# Swapping side chains on a nanobody against holo-[acyl-carrier-protein] synthase

The target is holo-[acyl-carrier-protein] synthase from Bacillota.

Target sequence: MIVGIGCDIIEIERIARAIKRESFIRRVFTAEEAAYCQRRGQQAAASFAARFAAKEAVLKALGTGLREGSLQEIAVDNDGLGKPLVQLSGHFAMLAKQLGVKNIQISLSHSRELATAYVIMEDDK

Starting nanobody: QLQLVESGGGLVQAGGSMRLSCAASRNIEFMFIGWHRQAPGKQRELVAKIFWDDADYADSVKGRFTISRDNTKNTVYLQMNSLKVEDTAVYYCAARRGLGAWAYWGQGTQVTVSS

Modelled complex:
């Protein structure tokens, strides 16, 4: 059954300005996420923005704010076919376990101006 | 469950300065925080907002107001300089995630600028 849903939308240009600051990148993204996004060339800012939106969407799906843990504990990765997926660690992995989350589905999209993410969390029932 | 509490308002002479504070009960590091104001008989207007260290201002306050944040205290500030009588309003702190609506609001603090 679905136990959580979240979505978020963010201006790409806002994230483009924020990622000029290395401290923002280190506070939000894993080294692997940052490397992936930076390899997107002209799409780098959109790739960062979609991942930021994904982290926010995960927080909404868990029904929590950023109290404990860091946004790096909500990492967007890609499978062997390039499909995005969410990896949870630390505080957010423990919270997801407490809520009975067994599966997390994610979809990312962007236009020229906006990036968005959808997250669905399911149990095993 | 996020609570915002404004402080620092009061009476000030035109040309003076005042600093408002917005204390948050939870981590606001990656939220948009905005200062809004509502003068008597007017609609509420956004005067400044900040995301991380990226600030935006309404034209009516550019060069006079500065929004800043101290994440170690979960607090956002509005420094208001060169105050004018038309800056008289109740000032509200608000928060949102992403491009969503301003979902969290403080009770407001009165700023009165006398000539």

Every structure and every change in binding described here is computed, and none has been measured at the bench.

## Where CDR1 and CDR3 meet the target

Round 1 tries F30N in the nanobody's CDR1 loop, where F30 nestles among the target's F24, R27, V28, F52, L66 and L71. Computed binding goes down sharply from the starting design, our baseline. The variant has no reliable bound structure, but a small polar amide probably fills this largely greasy pocket poorly.

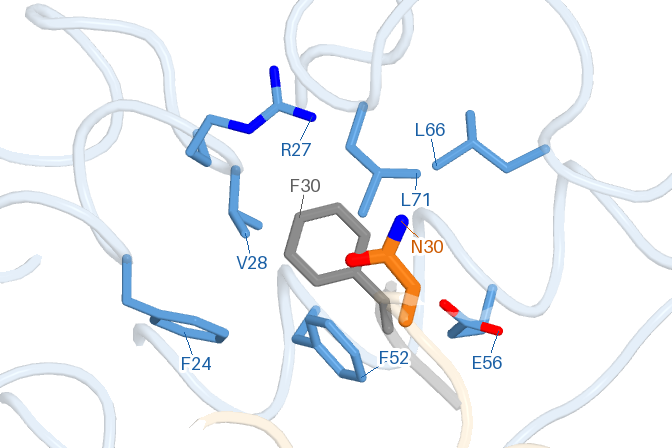
F30N laid onto the baseline pose, with the old side chain gray, the new one orange and target residues, including F24, F52 and L66, blue. Dashes in these pictures mark polar contacts in a single prediction; the discussion ignores those that don't recur across predictions.

Round 2 makes the swap R97N in CDR3. The arginine lies against the target's E56 and K60 and forms a salt bridge with E56. Computed binding goes down. The new contacts are uncertain, though asparagine may be too short to cover this stretch of helix.

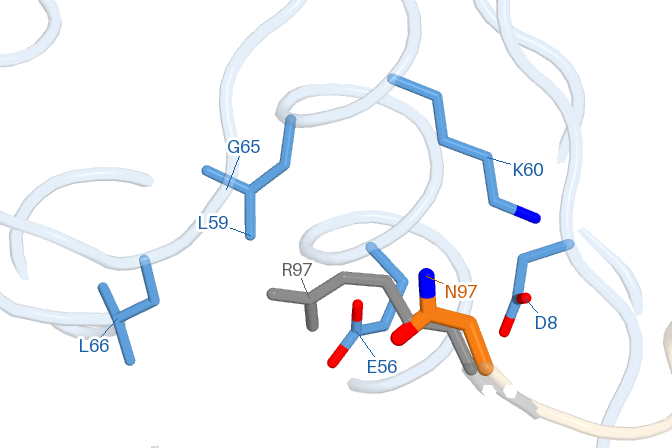
R97N beside target residues E56, L59 and K60.

Round 3 tests L99I. The binder's L99 rests along the target strand at I9, I10 and E11, with a backbone-to-backbone hydrogen bond to I9. The result is a steep fall in computed binding, with no dependable pose. Isoleucine is similarly greasy but branches closer to the backbone, which could disturb the pairing with the strand.

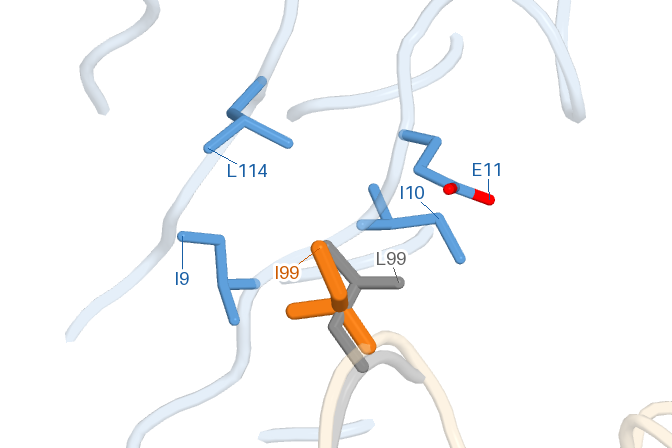
L99I with the target's I9, I10, E11 and L114.

## CDR2 against the target's R21 and F24

In round 4, D53G removes a side chain that leans on the target's R21 and makes a salt bridge with it. Computed binding goes down, and the complex cannot be modelled with confidence. Losing the charge pair is a likely cause, and glycine may also loosen the loop.

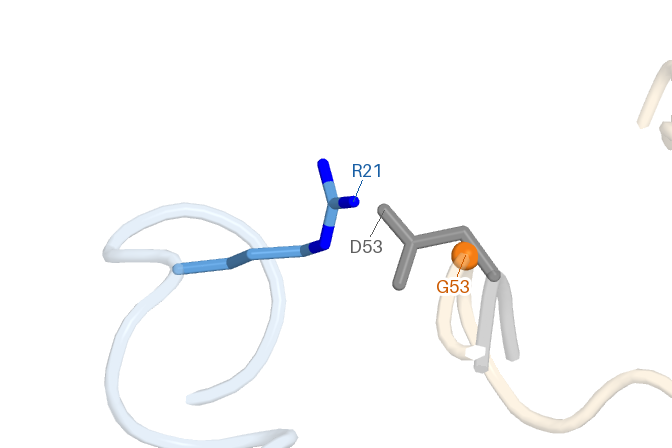
D53G next to the target's R21.

Next door, the binder's W52 presses against the target's F24 and R27. Round 5 tries W52R, and computed binding drops a long way. No trustworthy structure emerges, but the swap trades a broad ring for a positive charge near the target's arginines, which plausibly repel it.

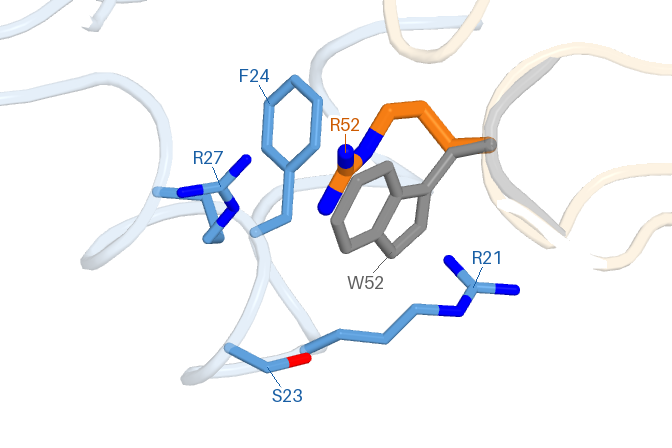
W52R laid onto the baseline pose, with target residues R21, S23, F24 and R27.

## CDR3 between strand and helix

Round 6 brings G98W to a position that only grazes the target's D8, I9 and I10. Computed binding stays about level. The new ring reaches the target's I10, E11, R14, I15 and F52, but the binder's F32, F51 and R97 lose their packing against target I10, I15 and E56, respectively. Gains and losses seem to cancel, and the swap is not kept.

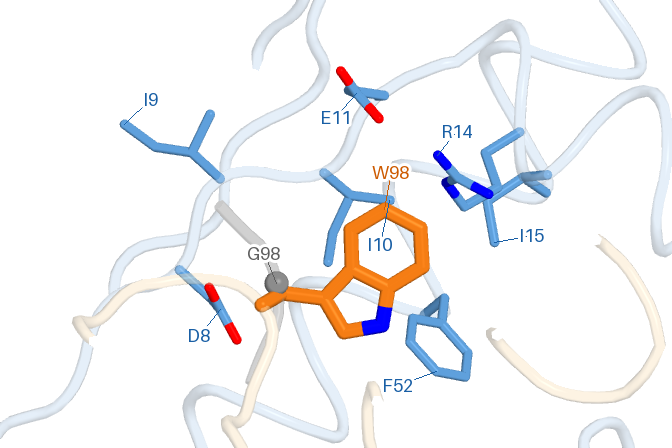
G98W among target residues I10, E11, R14, I15 and F52.

Round 7 tries R97K, replacing the arginine that touches the target's K60 and pairs with its E56. Down goes computed binding, leaving the pose unresolved. Lysine keeps the positive charge, so charge alone seems insufficient here. Arginine's flat, broad tip may offer packing that lysine and asparagine lack.

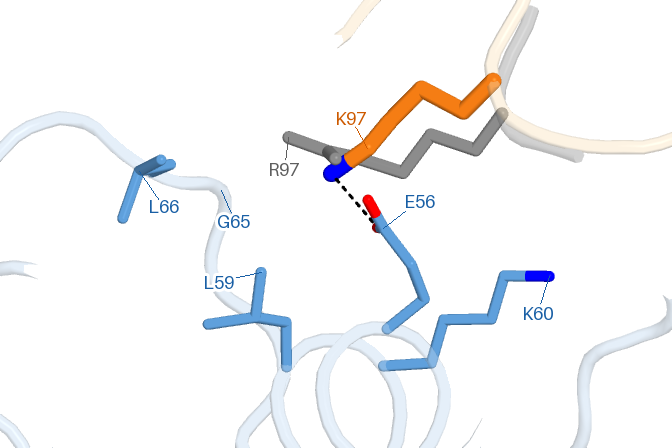
R97K near the target's E56, L59 and K60.

## CDR1 and CDR2 across the helical face

With W52L, round 8 puts a smaller, nonaromatic side chain where tryptophan meets the target's F24 and R27. Computed binding goes down, though less than with arginine. There is no firm pose to inspect, but leucine may preserve some greasy character without matching the ring's reach.

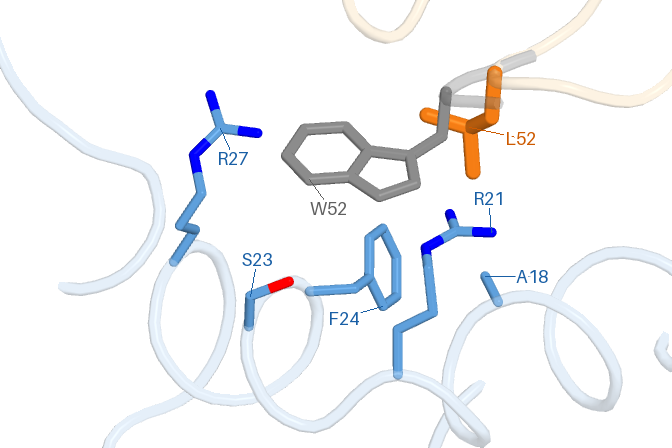
W52L with target residues A18, R21, F24 and R27.

Round 9, F30Y, adds a hydroxyl to the ring enclosed by the target's F24, V28, F52 and their neighbors. Computed binding falls heavily, and the variant cannot be placed reliably. The pocket may have neither room nor a hydrogen-bond partner for the extra oxygen.

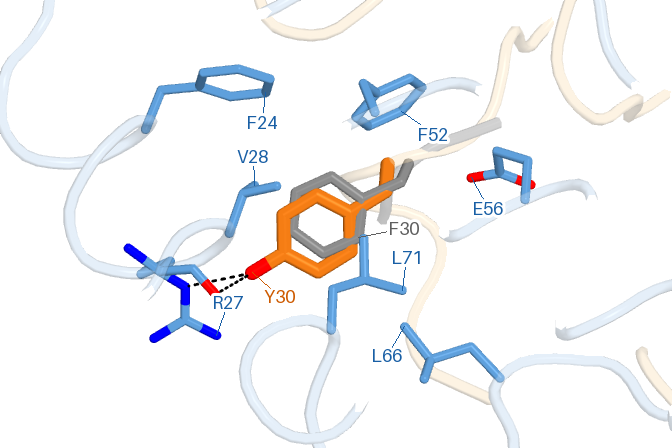
F30Y surrounded by the target's F24, V28, F52, L66 and L71.

The binder's E29 forms a salt bridge with the target's R27, and round 10 changes it with E29W. Computed binding goes down by a wide margin. Where the tryptophan would settle is unclear, but it cannot supply the negative charge that probably suits this spot.

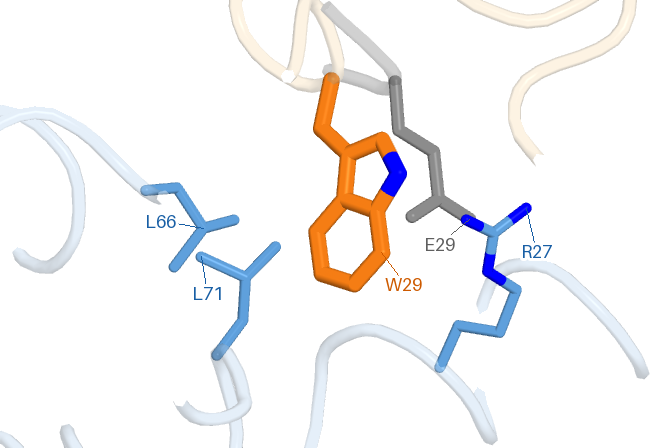
E29W alongside target residues R27, L66 and L71.

Round 11 tests D54Y in CDR2. The aspartate makes salt bridges with the target's R14 and R17 and also lies against R17. A large drop in computed binding follows, without a convincing pose. A bulky neutral ring is presumably a poor substitute for a compact acid between arginines.

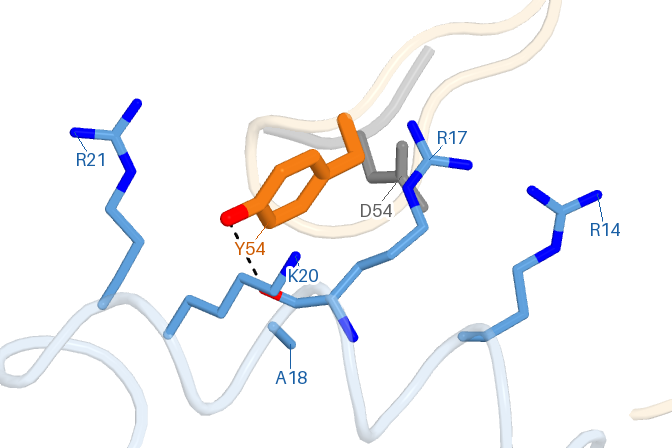
D54Y near the target's R14, R17 and R21.

Round 12 tries F30H in the pocket lined by the target's F24, V28, F52, L66 and L71. Computed binding is essentially unchanged, and the baseline keeps F30. Histidine sits differently, against the target's E56, G65 and L66. Meanwhile, binder W52 gains contact with target V28, and binder R97 hydrogen-bonds to the backbone of target T64. This rearrangement may compensate in a way that asparagine and tyrosine cannot.

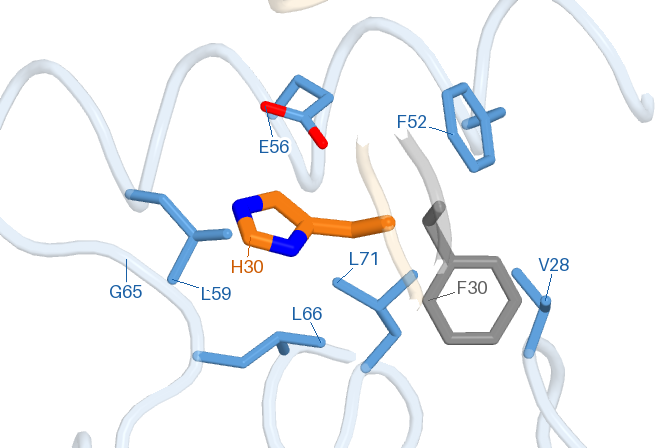
F30H with target residues F52, E56, G65 and L66.

## The surface around the target's R14

In round 13, the swap is F51D, at a CDR2 ring that touches the target's R14, I15, F24 and F52. Computed binding plunges, and no clear bound arrangement is predicted. Although an acid could in principle pair with R14, burying its charge among the hydrophobic neighbors is likely costly.

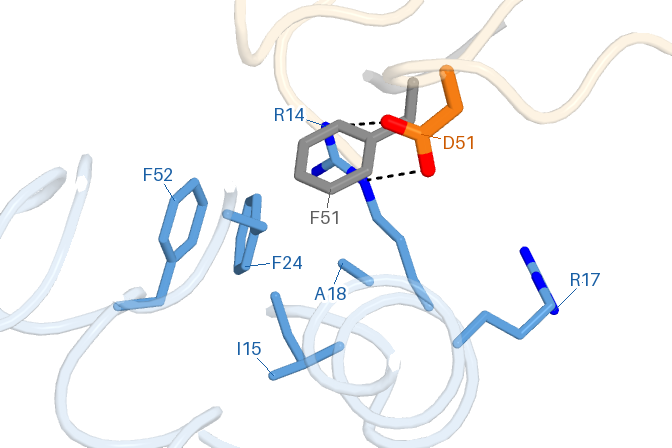
F51D among the target's R14, I15, F24 and F52.

Round 14 makes F32H in CDR1, where phenylalanine covers the target's I10 and R14. Computed binding goes far down. The new contacts cannot be read with confidence, but a smaller, more polar ring may be a worse partner for isoleucine and the hydrocarbon stem of arginine.

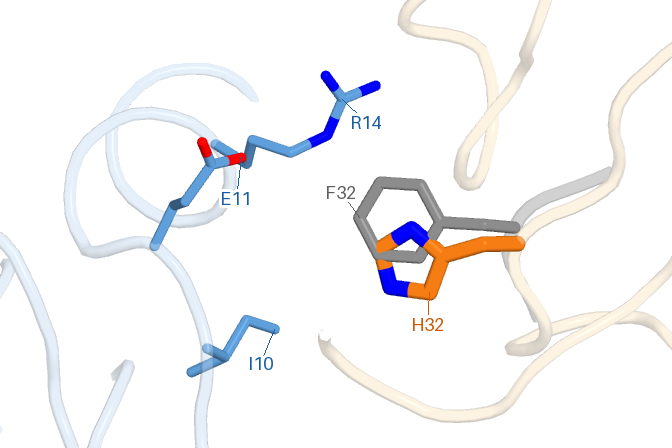
F32H beside target residues I10, E11 and R14.

## The target helix from E56 to K60

Round 15 tries R97W, again replacing the arginine that lies against the target's K60 and forms a salt bridge with its E56. Computed binding goes up, and this variant becomes the baseline. Tryptophan gives up the salt bridge but spreads across the target's E56, L59 and K60, while binder R26 gains a hydrogen bond to the backbone of target T64. Taken with the asparagine and lysine results, this suggests that a broad, flat surface matters more here than positive charge.

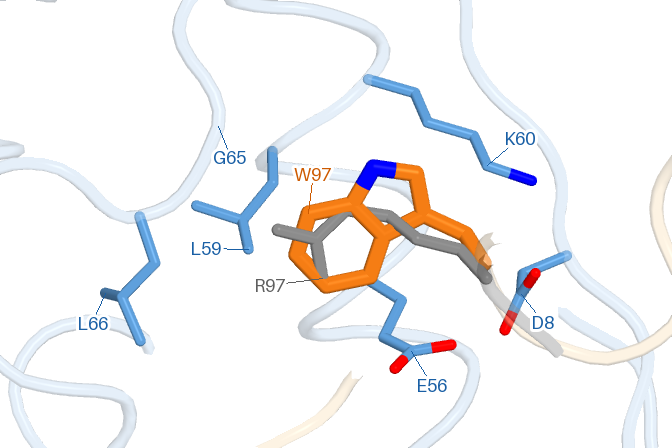
R97W against the target's E56, L59 and K60.

## The CDR2 contact with the target's F24 and R27

Round 16 adds W52F to the baseline carrying R97W, shrinking the ring that meets the target's F24 and R27. Computed binding goes down steeply. The new phenylalanine still touches target F24 but no longer R27, and the binder's F51 also loses its contact with F24. Tryptophan's shape may support its neighbor's packing as well as its own. The contacts do not explain why leucine costs less, although that comparison spans different baselines.

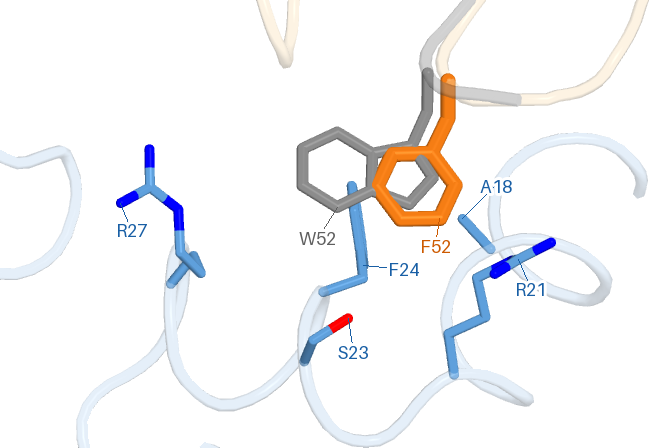
W52F with target residues R21, S23, F24 and R27.

## The CDR3 glycines

Round 17 tests G98S. In the current baseline, the glycine's backbone makes a hydrogen bond to the target's E56. The swap sends computed binding sharply down and yields no reliable pose. Simple crowding is a doubtful explanation, since tryptophan is tolerated here in the starting design. The loop may sit differently beside W97, but the cause remains open.

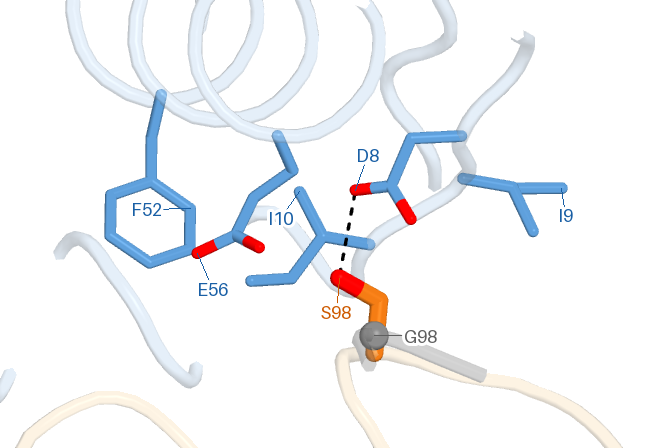
G98S near the target's D8, I9, I10, F52 and E56.

Round 18 tries G100D, at a glycine with no consistent contact with the target. Computed binding goes up substantially, and the swap joins the baseline. The aspartate forms a salt bridge with the target's K60. It also lies near the target's negatively charged D8, but the attraction appears to outweigh that repulsion.

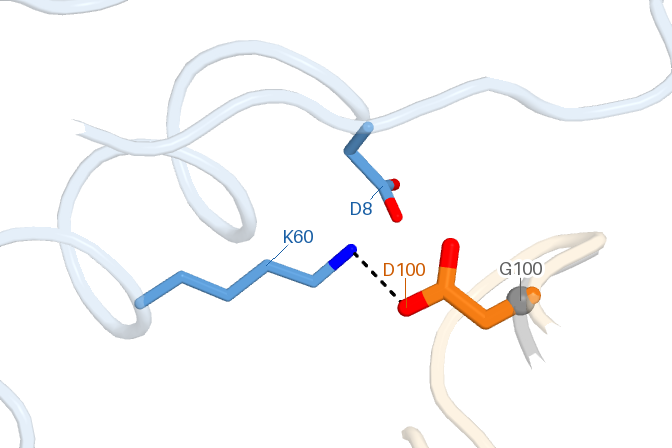
G100D with target residues D8 and K60.

## The whole interface

The best design is R97W+G100D, with a confidently modelled interface and computed binding far above that of the starting nanobody.

Final sequence: QLQLVESGGGLVQAGGSMRLSCAASRNIEFMFIGWHRQAPGKQRELVAKIFWDDADYADSVKGRFTISRDNTKNTVYLQMNSLKVEDTAVYYCAARWGLDAWAYWGQGTQVTVSS

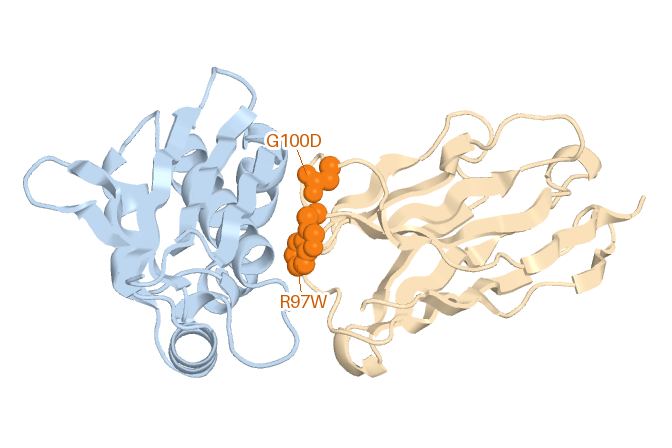
The final complex, with the target pale blue, the binder pale orange and the side chains changed by R97W+G100D as orange spheres.

The predictions favor an aromatic core on the binder: F30 in the pocket around the target's V28 and F52, F32 and F51 around its R14, and W52 against its F24 and R27. Histidine is tolerated at binder position 30, but every other replacement tried in this core lowers computed binding.

Around that core, they favor acids facing the target's positive charges. Binder E29, D53, D54 and D100 pair with target R27, R21, R14/R17 and K60, respectively. Binder D56 also pairs with target R14, though no swap tests it.

In CDR3, the preferred side chains are a broad tryptophan at 97 over the target helix and leucine at 99 along the strand. Glycine is worth keeping at 98, where neither alternative improves on it.

The changes to avoid, by these predictions, are removing those acids, putting charge into the aromatic core and assuming that similar side chains are interchangeable. F30Y, W52F and L99I all look conservative, yet each brings computed binding sharply down.